Fitting a nanobody to a LuxR family regulator

How can a binder grip a surface that mixes greasy side chains with charged and polar ones? Covering the first sort sheds water favorably, while covering the second can cost hydrogen bonds. That is the problem posed by this largely helical site on a LuxR family transcriptional regulator from Alphaproteobacteria.

The target sequence is: MIGLSISQFRKLTPREVEVLTWTSQGKTAWEVSVILSISKNTVHTHLRNSKDKLDTSNVVHTIVEAVRRNQIKI

The starting binder, a 118-residue nanobody, is: ELQLVESGGGLVQAGGSLTVSCAASGFTISDNDMGWSRQAPGKERELVAYIKKDGRINYEDTVKGRFTISRDNAKNTLYLQMNSLKPEDTAMYYCARHDLSRYFKTYWGQGTQVTVSG

Predicted starting complex, target first:
């Protein structure tokens, strides 16, 4: 029970994965927006949604949690 | 073997112009997303200009209107024309290939130094 929960299966969308992966490599929101051809606001929305899905406090925490749940690779 | 070799850096006075070049070998630049990034001492490397393989171009706000990215597919060479240079443009300038495949990887050259005095 403690090692498994439904929240571990809340999946990031493919776009959320892409945003987090580039962010984990040191890219700023603007750089990610250029690489992915989306607006900076959309990048921020993906980061916020990822944070909310993984129940984390900030982007660094979100990246670590996404790696722990095997939802992104770094 | 994949190589990116930057050249054309140097010392220039504020308000001046300089073009840096990046010769690519082992791959075709027009088949790839390419960019220029710069790193000043003690600062993080930052993207300044990007050209997608389909030709779309983006510039970082502080260089927009002053810098022009271009490519010469016959020479397999990427360029950055820098006009109206300012002391804050002083940095090591790196050519990059952005691989958007499964690994989301950036391949870097060794860099060319641009120093703006004055």
């Amino acid at each position: 029970m403690i090692g498994l929960s439904i929240s571990q299966f809340r999946k990031l969308t493919p776009r959320e994965v892409e945003v987090l992966t580039w962010t984990s490599q040191g890219k700023t929101a603007w750089e990610v927006s250029v690489i992915l051809s989306i607006s900076k606001n959309t990048v921020h929305t993906h980061l916020r949604n990822s944070k909310d899905k993984l129940d984390t406090s900030n982007v660094v925490h979100t990246i670590v949690e996404a790696v722990r749940r095997n939802q992104i690779k770094i | 073997e994949l190589q990116l070799v930057e050249s054309g850096g140097g010392l220039v006075q504020a308000g001046g112009s300089l073009t840096v070049s990046c010769a690519a070998s082992g791959f075709t630049i027009s088949d790839n997303d390419m960019g220029w990034s710069r790193q000043a001492p003690g600062k993080e490397r930052e993207l300044v200009a990007y050209i997608k393989k389909d030709g779309r171009i983006n510039y970082e706000d502080t260089v927009k209107g002053r810098f022009t990215i271009s490519r010469d597919n016959a020479k397999n060479t990427l360029y950055l024309q820098m006009n109206s240079l300012k002391p804050e443009d002083t940095a090591m300038y790196y050519c990059a290939r952005h691989d958007l495949s499964r690994y989301f990887k950036t391949y870097w050259g060794q860099g060319t130094q641009v120093t703006v005095s004055g």

All structures and effects here are computed, and none has been confirmed by experiment. Numbering runs sequentially along each chain and follows no antibody scheme. Replacements are always in the binder, and each variant is built on the current lead, the best design so far.

The starting design has no reliable modelled pose, so its CDR2 residues Lys52 and Arg56 have no assignable contacts. Does p.Lys52Asp + p.Arg56Ser raise predicted binding? It doesn't; it lowers it. The variant cannot be placed reliably either, so no contact explains the decline, and the starting design stays.

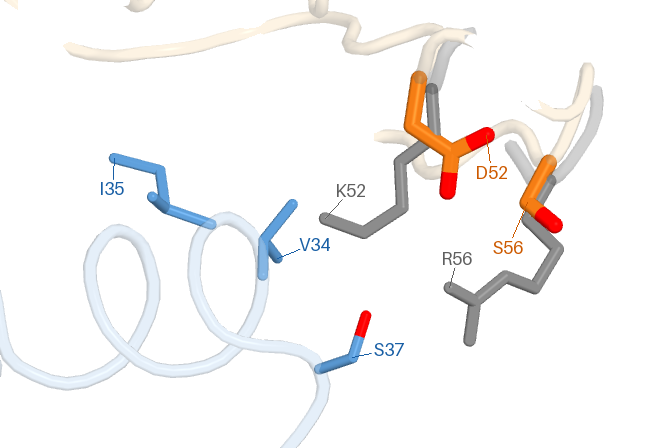
The site of p.Lys52Asp + p.Arg56Ser, with old side chains in gray, new ones in orange, and target Val34, Ile35 and Ser37 in blue. Dashes in these pictures mark polar contacts in a single prediction; only those that persist from model to model count as bonds in the text.

The partners of binder Asn58 in CDR2 and Thr106 in CDR3 are equally unknown. With p.Asn58Asp + p.Thr106Ala, would you expect a stronger or weaker binder? Weaker, by prediction. The pose remains uncertain, as does the cause, and the pair is dropped.

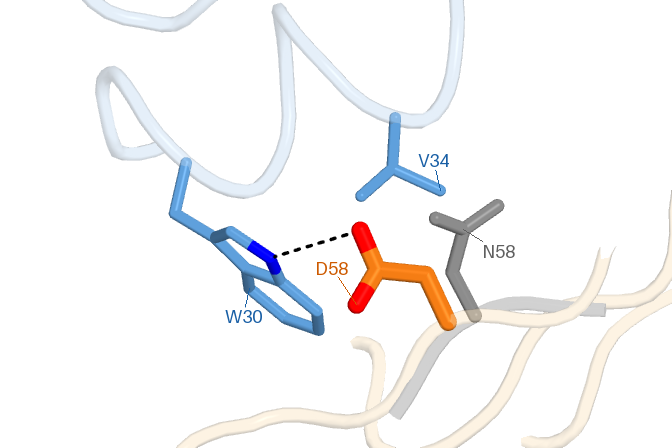
The replacement p.Asn58Asp, with target Trp30 and Val34.

Binder Phe104, in CDR3, also lacks defined contacts. What happens to predicted affinity when p.Phe104Pro is introduced? It rises, and this variant becomes the current lead. A credible pose appears, with Pro104 resting against target Thr21 and Trp22 and its backbone hydrogen bonding to target Gln25. Proline restricts the backbone and may hold the loop in a shape that suits this helix.

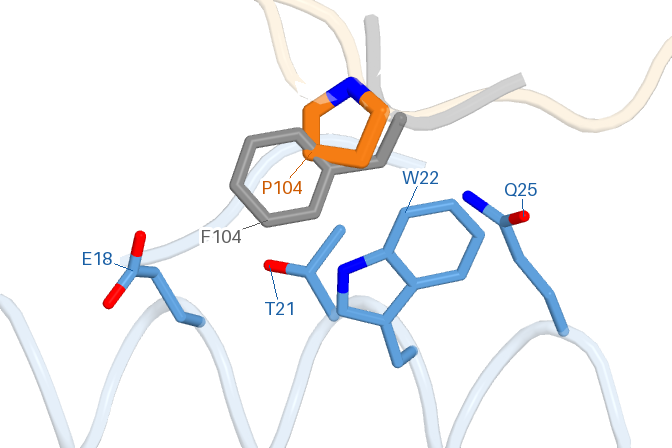
The replacement p.Phe104Pro, with target Glu18, Thr21, Trp22 and Gln25.

Binder Leu100, in CDR3, lies against target Trp22. So if I introduce p.Leu100Phe, does predicted binding go down? No, it holds steady. The ring reaches target Ile35 as well as Trp22, but either hydrophobic side chain seems adequate. Leucine stays.

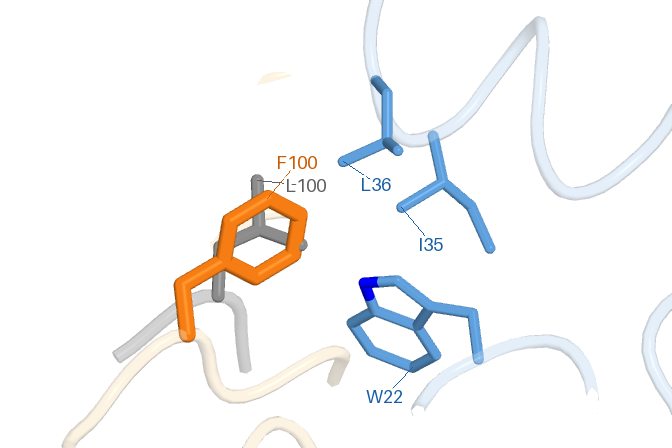
The replacement p.Leu100Phe, with target Trp22, Ile35 and Leu36.

Binder Asn58 contacts target Val34, while His98 in CDR3 sits against target Trp22 and Ile35 and hydrogen bonds to target Lys27. Does p.Asn58Ala + p.His98Tyr raise predicted binding? It does, greatly, and both replacements are carried forward. Ala58 and Tyr98 keep the same packing partners, though the bond to Lys27 goes. Binder Leu100 now reaches target Ile35, and framework Leu47 leaves target Val34. Tyrosine may cover the hydrophobic patch better, but the gain cannot be assigned to either replacement alone.

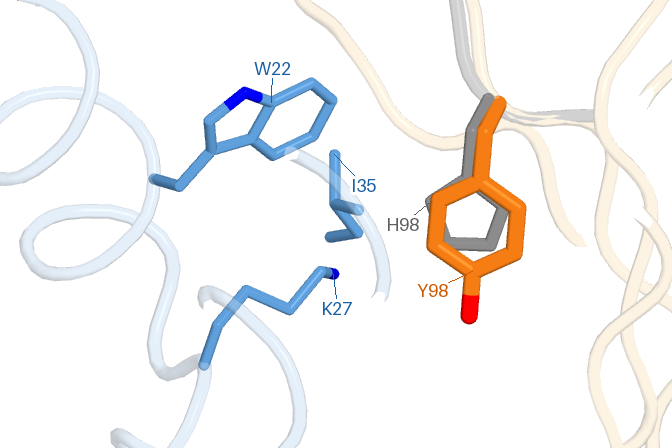
The replacement p.His98Tyr, with target Trp22, Lys27 and Ile35.

Binder Asp33 in CDR1 only grazes target Ile35, and Lys105 in CDR3 brushes target Trp22 and Gln25. Would p.Asp33Ile + p.Lys105Tyr make a stronger or weaker binder? Much weaker in the prediction, which no longer settles on a pose. These charged residues may suit the wet rim of the interface better than hydrophobic ones do, and both are retained.

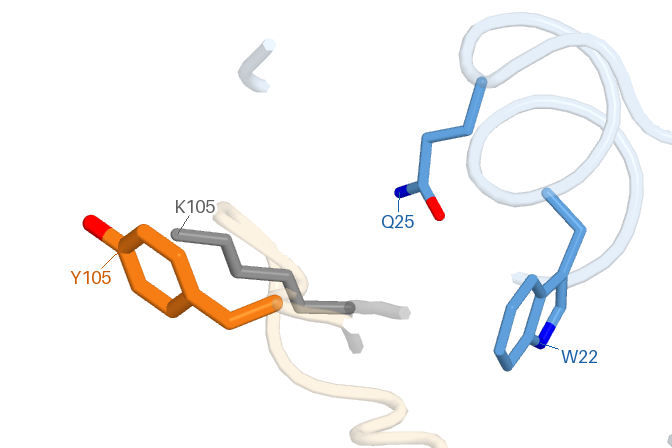
The replacement p.Lys105Tyr, with target Trp22 and Gln25.

Binder Tyr98 covers target Trp22 and Ile35, with binder Lys105 at the fringe of that patch. What happens to predicted affinity with p.Tyr98Arg + p.Lys105Arg? It falls sharply, and the variant is set aside. No dependable pose remains. A charge on the hydrophobic patch is a plausible cause, although the pairing leaves that unproven.

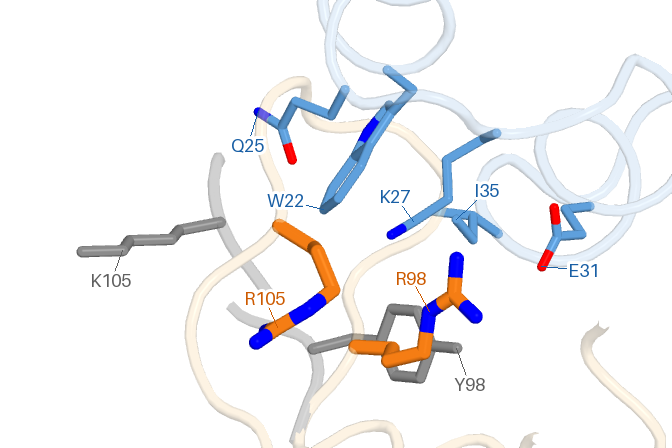
The variant p.Tyr98Arg + p.Lys105Arg laid onto the earlier design's pose, with target Trp22, Gln25, Lys27, Glu31 and Ile35.

Neither binder Asn32 in CDR1 nor Arg102 in CDR3 touches the target consistently. If I introduce p.Asn32Tyr + p.Arg102Gly, does predicted binding go down? No, it goes up, and both join the current lead. The new residues make no lasting contact either, but binder Tyr103 now meets target Thr21 and hydrogen bonds to the backbone of target Lys73. The effect looks indirect, perhaps a resettling of CDR3, and could come from either replacement.

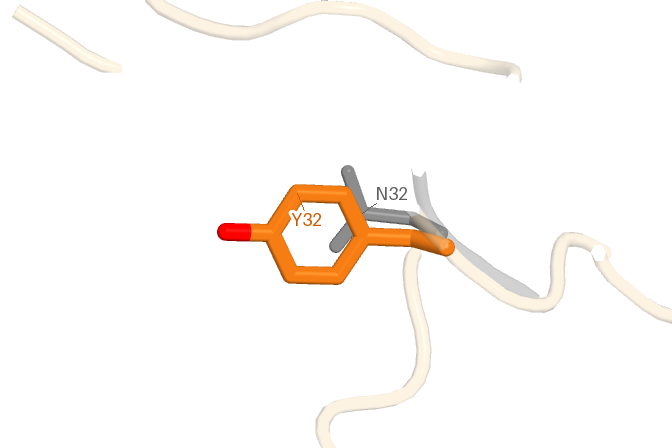
The replacement p.Asn32Tyr, with no target residue near enough to draw.

Binder Arg56 skims target Ser37, and Asp99 in CDR3 skims target Trp22. Does p.Arg56Tyr + p.Asp99Asn raise predicted binding? It doesn't; it lowers it steeply, so the current lead stands. Tyr56 has no stable partner, Asn99 still skims Trp22, and binder Tyr103 gains contact with target Ile74. These small shifts do not explain the loss.

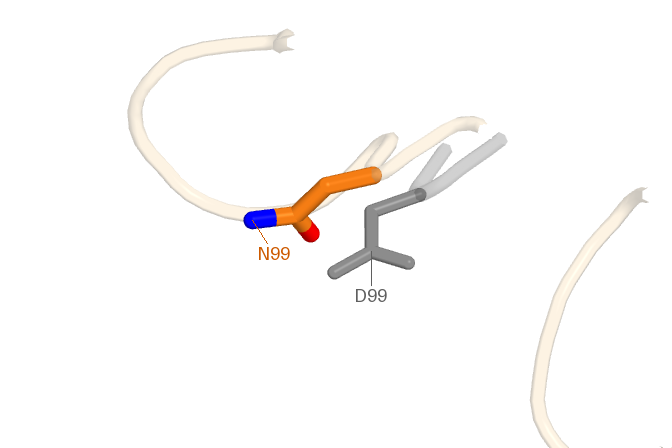
The replacement p.Asp99Asn, with no target residue within drawing range.

Binder Tyr103, in CDR3, leans on target Thr21 and Lys73 and hydrogen bonds to the latter's backbone. Would you call p.Tyr103His stronger or weaker? Neither; predicted binding is comparable, and tyrosine stays. His103 lies against target Lys73 and Ile74 without the hydrogen bond, so the new packing may offset what is lost.

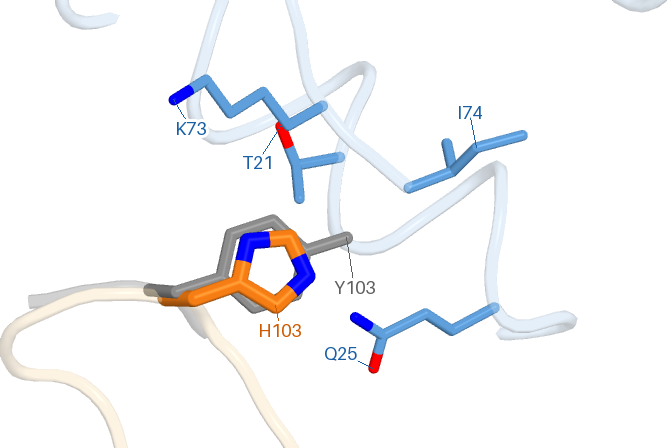
The replacement p.Tyr103His, with target Thr21, Gln25, Lys73 and Ile74.

Binder Tyr98 still rests on target Trp22 and Ile35, and binder Lys105 lightly meets target Trp22 and Gln25. What happens to predicted affinity with p.Tyr98Trp + p.Lys105Leu? It falls a long way, and neither is kept. Trp98 has the same partners as tyrosine, while Leu105 brushes only Trp22. The larger ring may fit poorly, or the lysine may be missed.

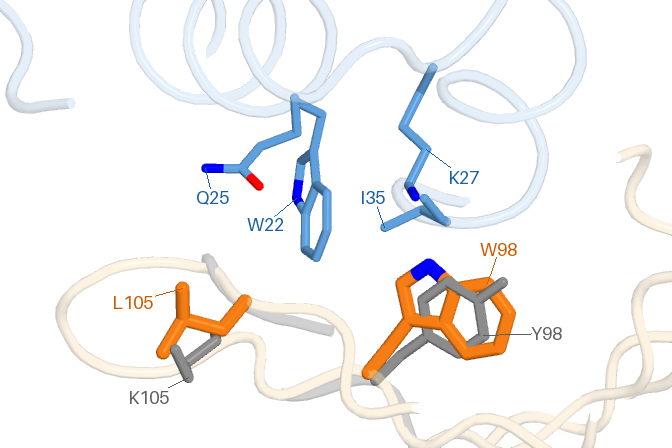
The pair p.Tyr98Trp + p.Lys105Leu, with target Trp22, Gln25, Lys27 and Ile35.

So if I introduce p.Tyr98Ile alone, changing the ring that covers target Trp22 and Ile35, does predicted binding go down? Yes, it drops heavily, and tyrosine stays. Ile98 touches the same residues, so the identity of its partners cannot be the explanation. Probably a flat phenol ring fills this space in a way that a short, branched chain cannot.

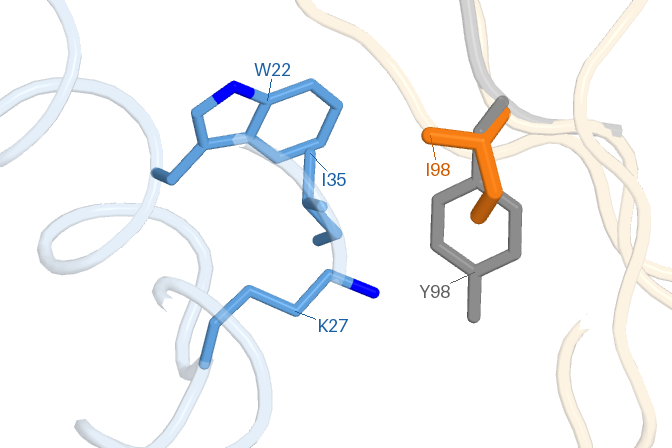
The replacement p.Tyr98Ile, with target Trp22, Lys27 and Ile35.

Binder Arg56 just reaches target Ser37, while binder Tyr103 engages target Thr21 and Lys73. Does p.Arg56Gln + p.Tyr103Phe raise predicted binding? It doesn't; binding is about flat, and the current lead is unchanged. Gln56 makes no persistent contact. Phe103 sits against target Thr21, Lys73 and Ile74 with no hydroxyl to bond to the backbone. As with histidine, ring packing appears sufficient.

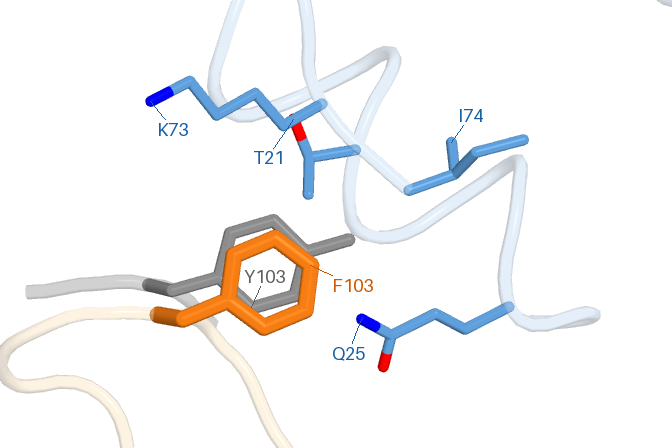
The replacement p.Tyr103Phe, with target Thr21, Gln25, Lys73 and Ile74.

Binder Pro104 nestles against target Thr21 and Trp22 and bonds to target Gln25, while neighboring Lys105 makes only glancing contact. Would p.Pro104Trp + p.Lys105Phe give a stronger or weaker binder? Far weaker, as modelled, and it is discarded. Trp104 keeps proline's contacts and adds target Val17 and Glu18, while Phe105 stays peripheral. However, the hydrogen bonds from binder Leu47 to target Glu31 and from binder Tyr103 to target Lys73 disappear. The added bulk may shift the whole nanobody.

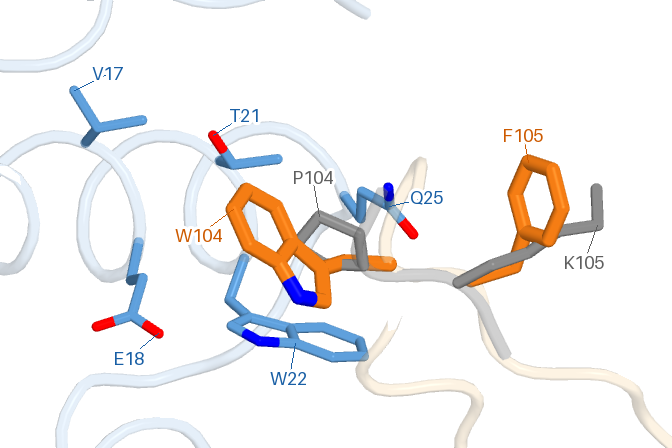
The pair p.Pro104Trp + p.Lys105Phe, with target Val17, Glu18, Thr21, Trp22 and Gln25.

Binder Lys52 hydrogen bonds to target Ser37 and the backbone of target Ile35, whereas binder Lys105 grazes target Trp22 and Gln25. What happens to predicted affinity with p.Lys52Val + p.Lys105Met? It falls sharply, so both lysines stay. Val52 loses hold of the target, while Met105 grazes the same residues as before. The missing hydrogen bonds are a likely cause, though the change at 105 may contribute.

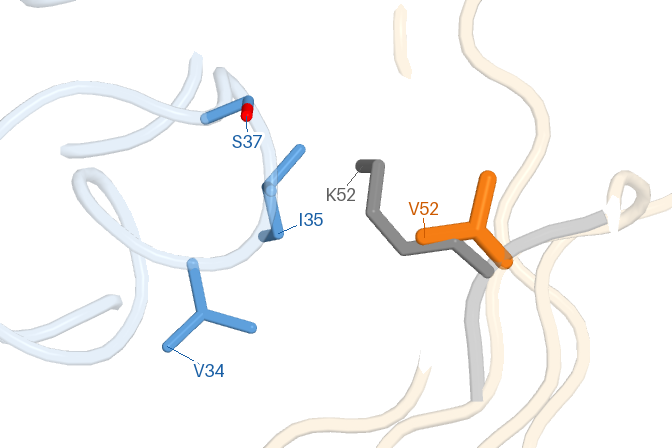
The replacement p.Lys52Val, with target Val34, Ile35 and Ser37.

Take again binder Tyr98, on target Trp22 and Ile35, and binder Lys105, at the edge of target Trp22 and Gln25. If I introduce p.Tyr98Leu + p.Lys105Thr, does predicted binding go down? Yes, by a wide margin, and the pair is rejected. The pose becomes uncertain. This fits a preference for tyrosine at 98, without separating the two replacements.

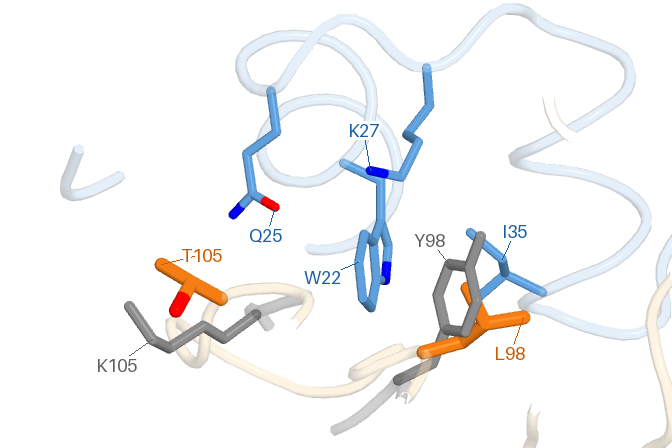
The variant p.Tyr98Leu + p.Lys105Thr laid onto the earlier design's pose, with target Trp22, Gln25, Lys27 and Ile35.

Binder Asp33 scarcely meets target Ile35, while binder Pro104 engages target Thr21, Trp22 and Gln25. Does p.Asp33Leu + p.Pro104Ile raise predicted binding? It doesn't; it lowers it greatly, and neither is adopted. The nanobody can no longer be placed with confidence. Losing proline's rigidity, aspartate's charge or both may be responsible.

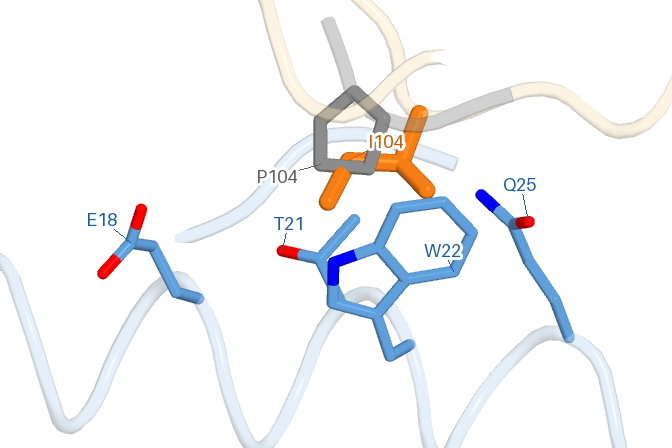
The replacement p.Pro104Ile laid onto the earlier design's pose, with target Glu18, Thr21, Trp22 and Gln25.

The best design overall carries p.Asn32Tyr + p.Asn58Ala + p.His98Tyr + p.Arg102Gly + p.Phe104Pro. It has a confidently modelled interface and is predicted to bind far better than the start.

Its sequence is: ELQLVESGGGLVQAGGSLTVSCAASGFTISDYDMGWSRQAPGKERELVAYIKKDGRIAYEDTVKGRFTISRDNAKNTLYLQMNSLKPEDTAMYYCARYDLSGYPKTYWGQGTQVTVSG

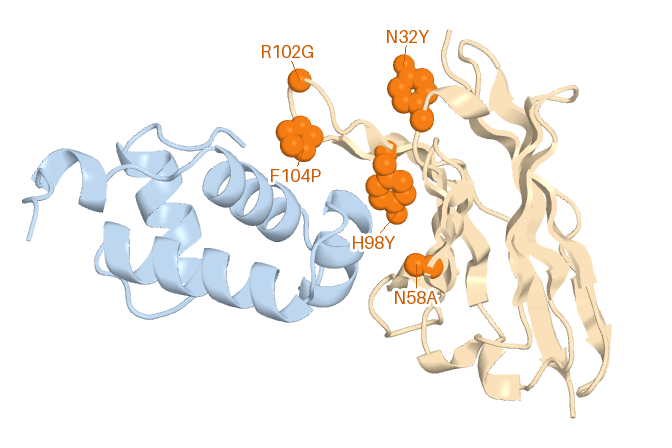
The whole final complex, with the target in pale blue, the binder in pale orange, and side chains that differ from the start as orange spheres.

The predictions favor a binder whose CDR3 fits closely over target Trp22 and Ile35. That means tyrosine at binder position 98, a hydrophobic residue such as leucine or phenylalanine at 100, and proline at 104, against target Thr21 and Trp22. Position 103 accepts tyrosine, histidine or phenylalanine. Binder Tyr32 and Gly102 are favored as a pair, apparently indirectly.

Around this core, binder Tyr50 and Ala58 cover target Val34, and framework Leu47 and Glu60 lie against target Trp30. Hydrogen bonds link binder Lys52 to target Ile35 and Ser37, binder Thr106 to target Lys27, and the backbones of binder Leu47 and Pro104 to target Glu31 and Gln25, respectively.

The predictions argue against trading binder Tyr98 for an aliphatic chain, and against adding bulk merely to touch more of the target. They also suggest keeping binder Asp33, Lys52, Asp99 and Lys105, since every variant that alters one fares worse, although none of them is tested alone.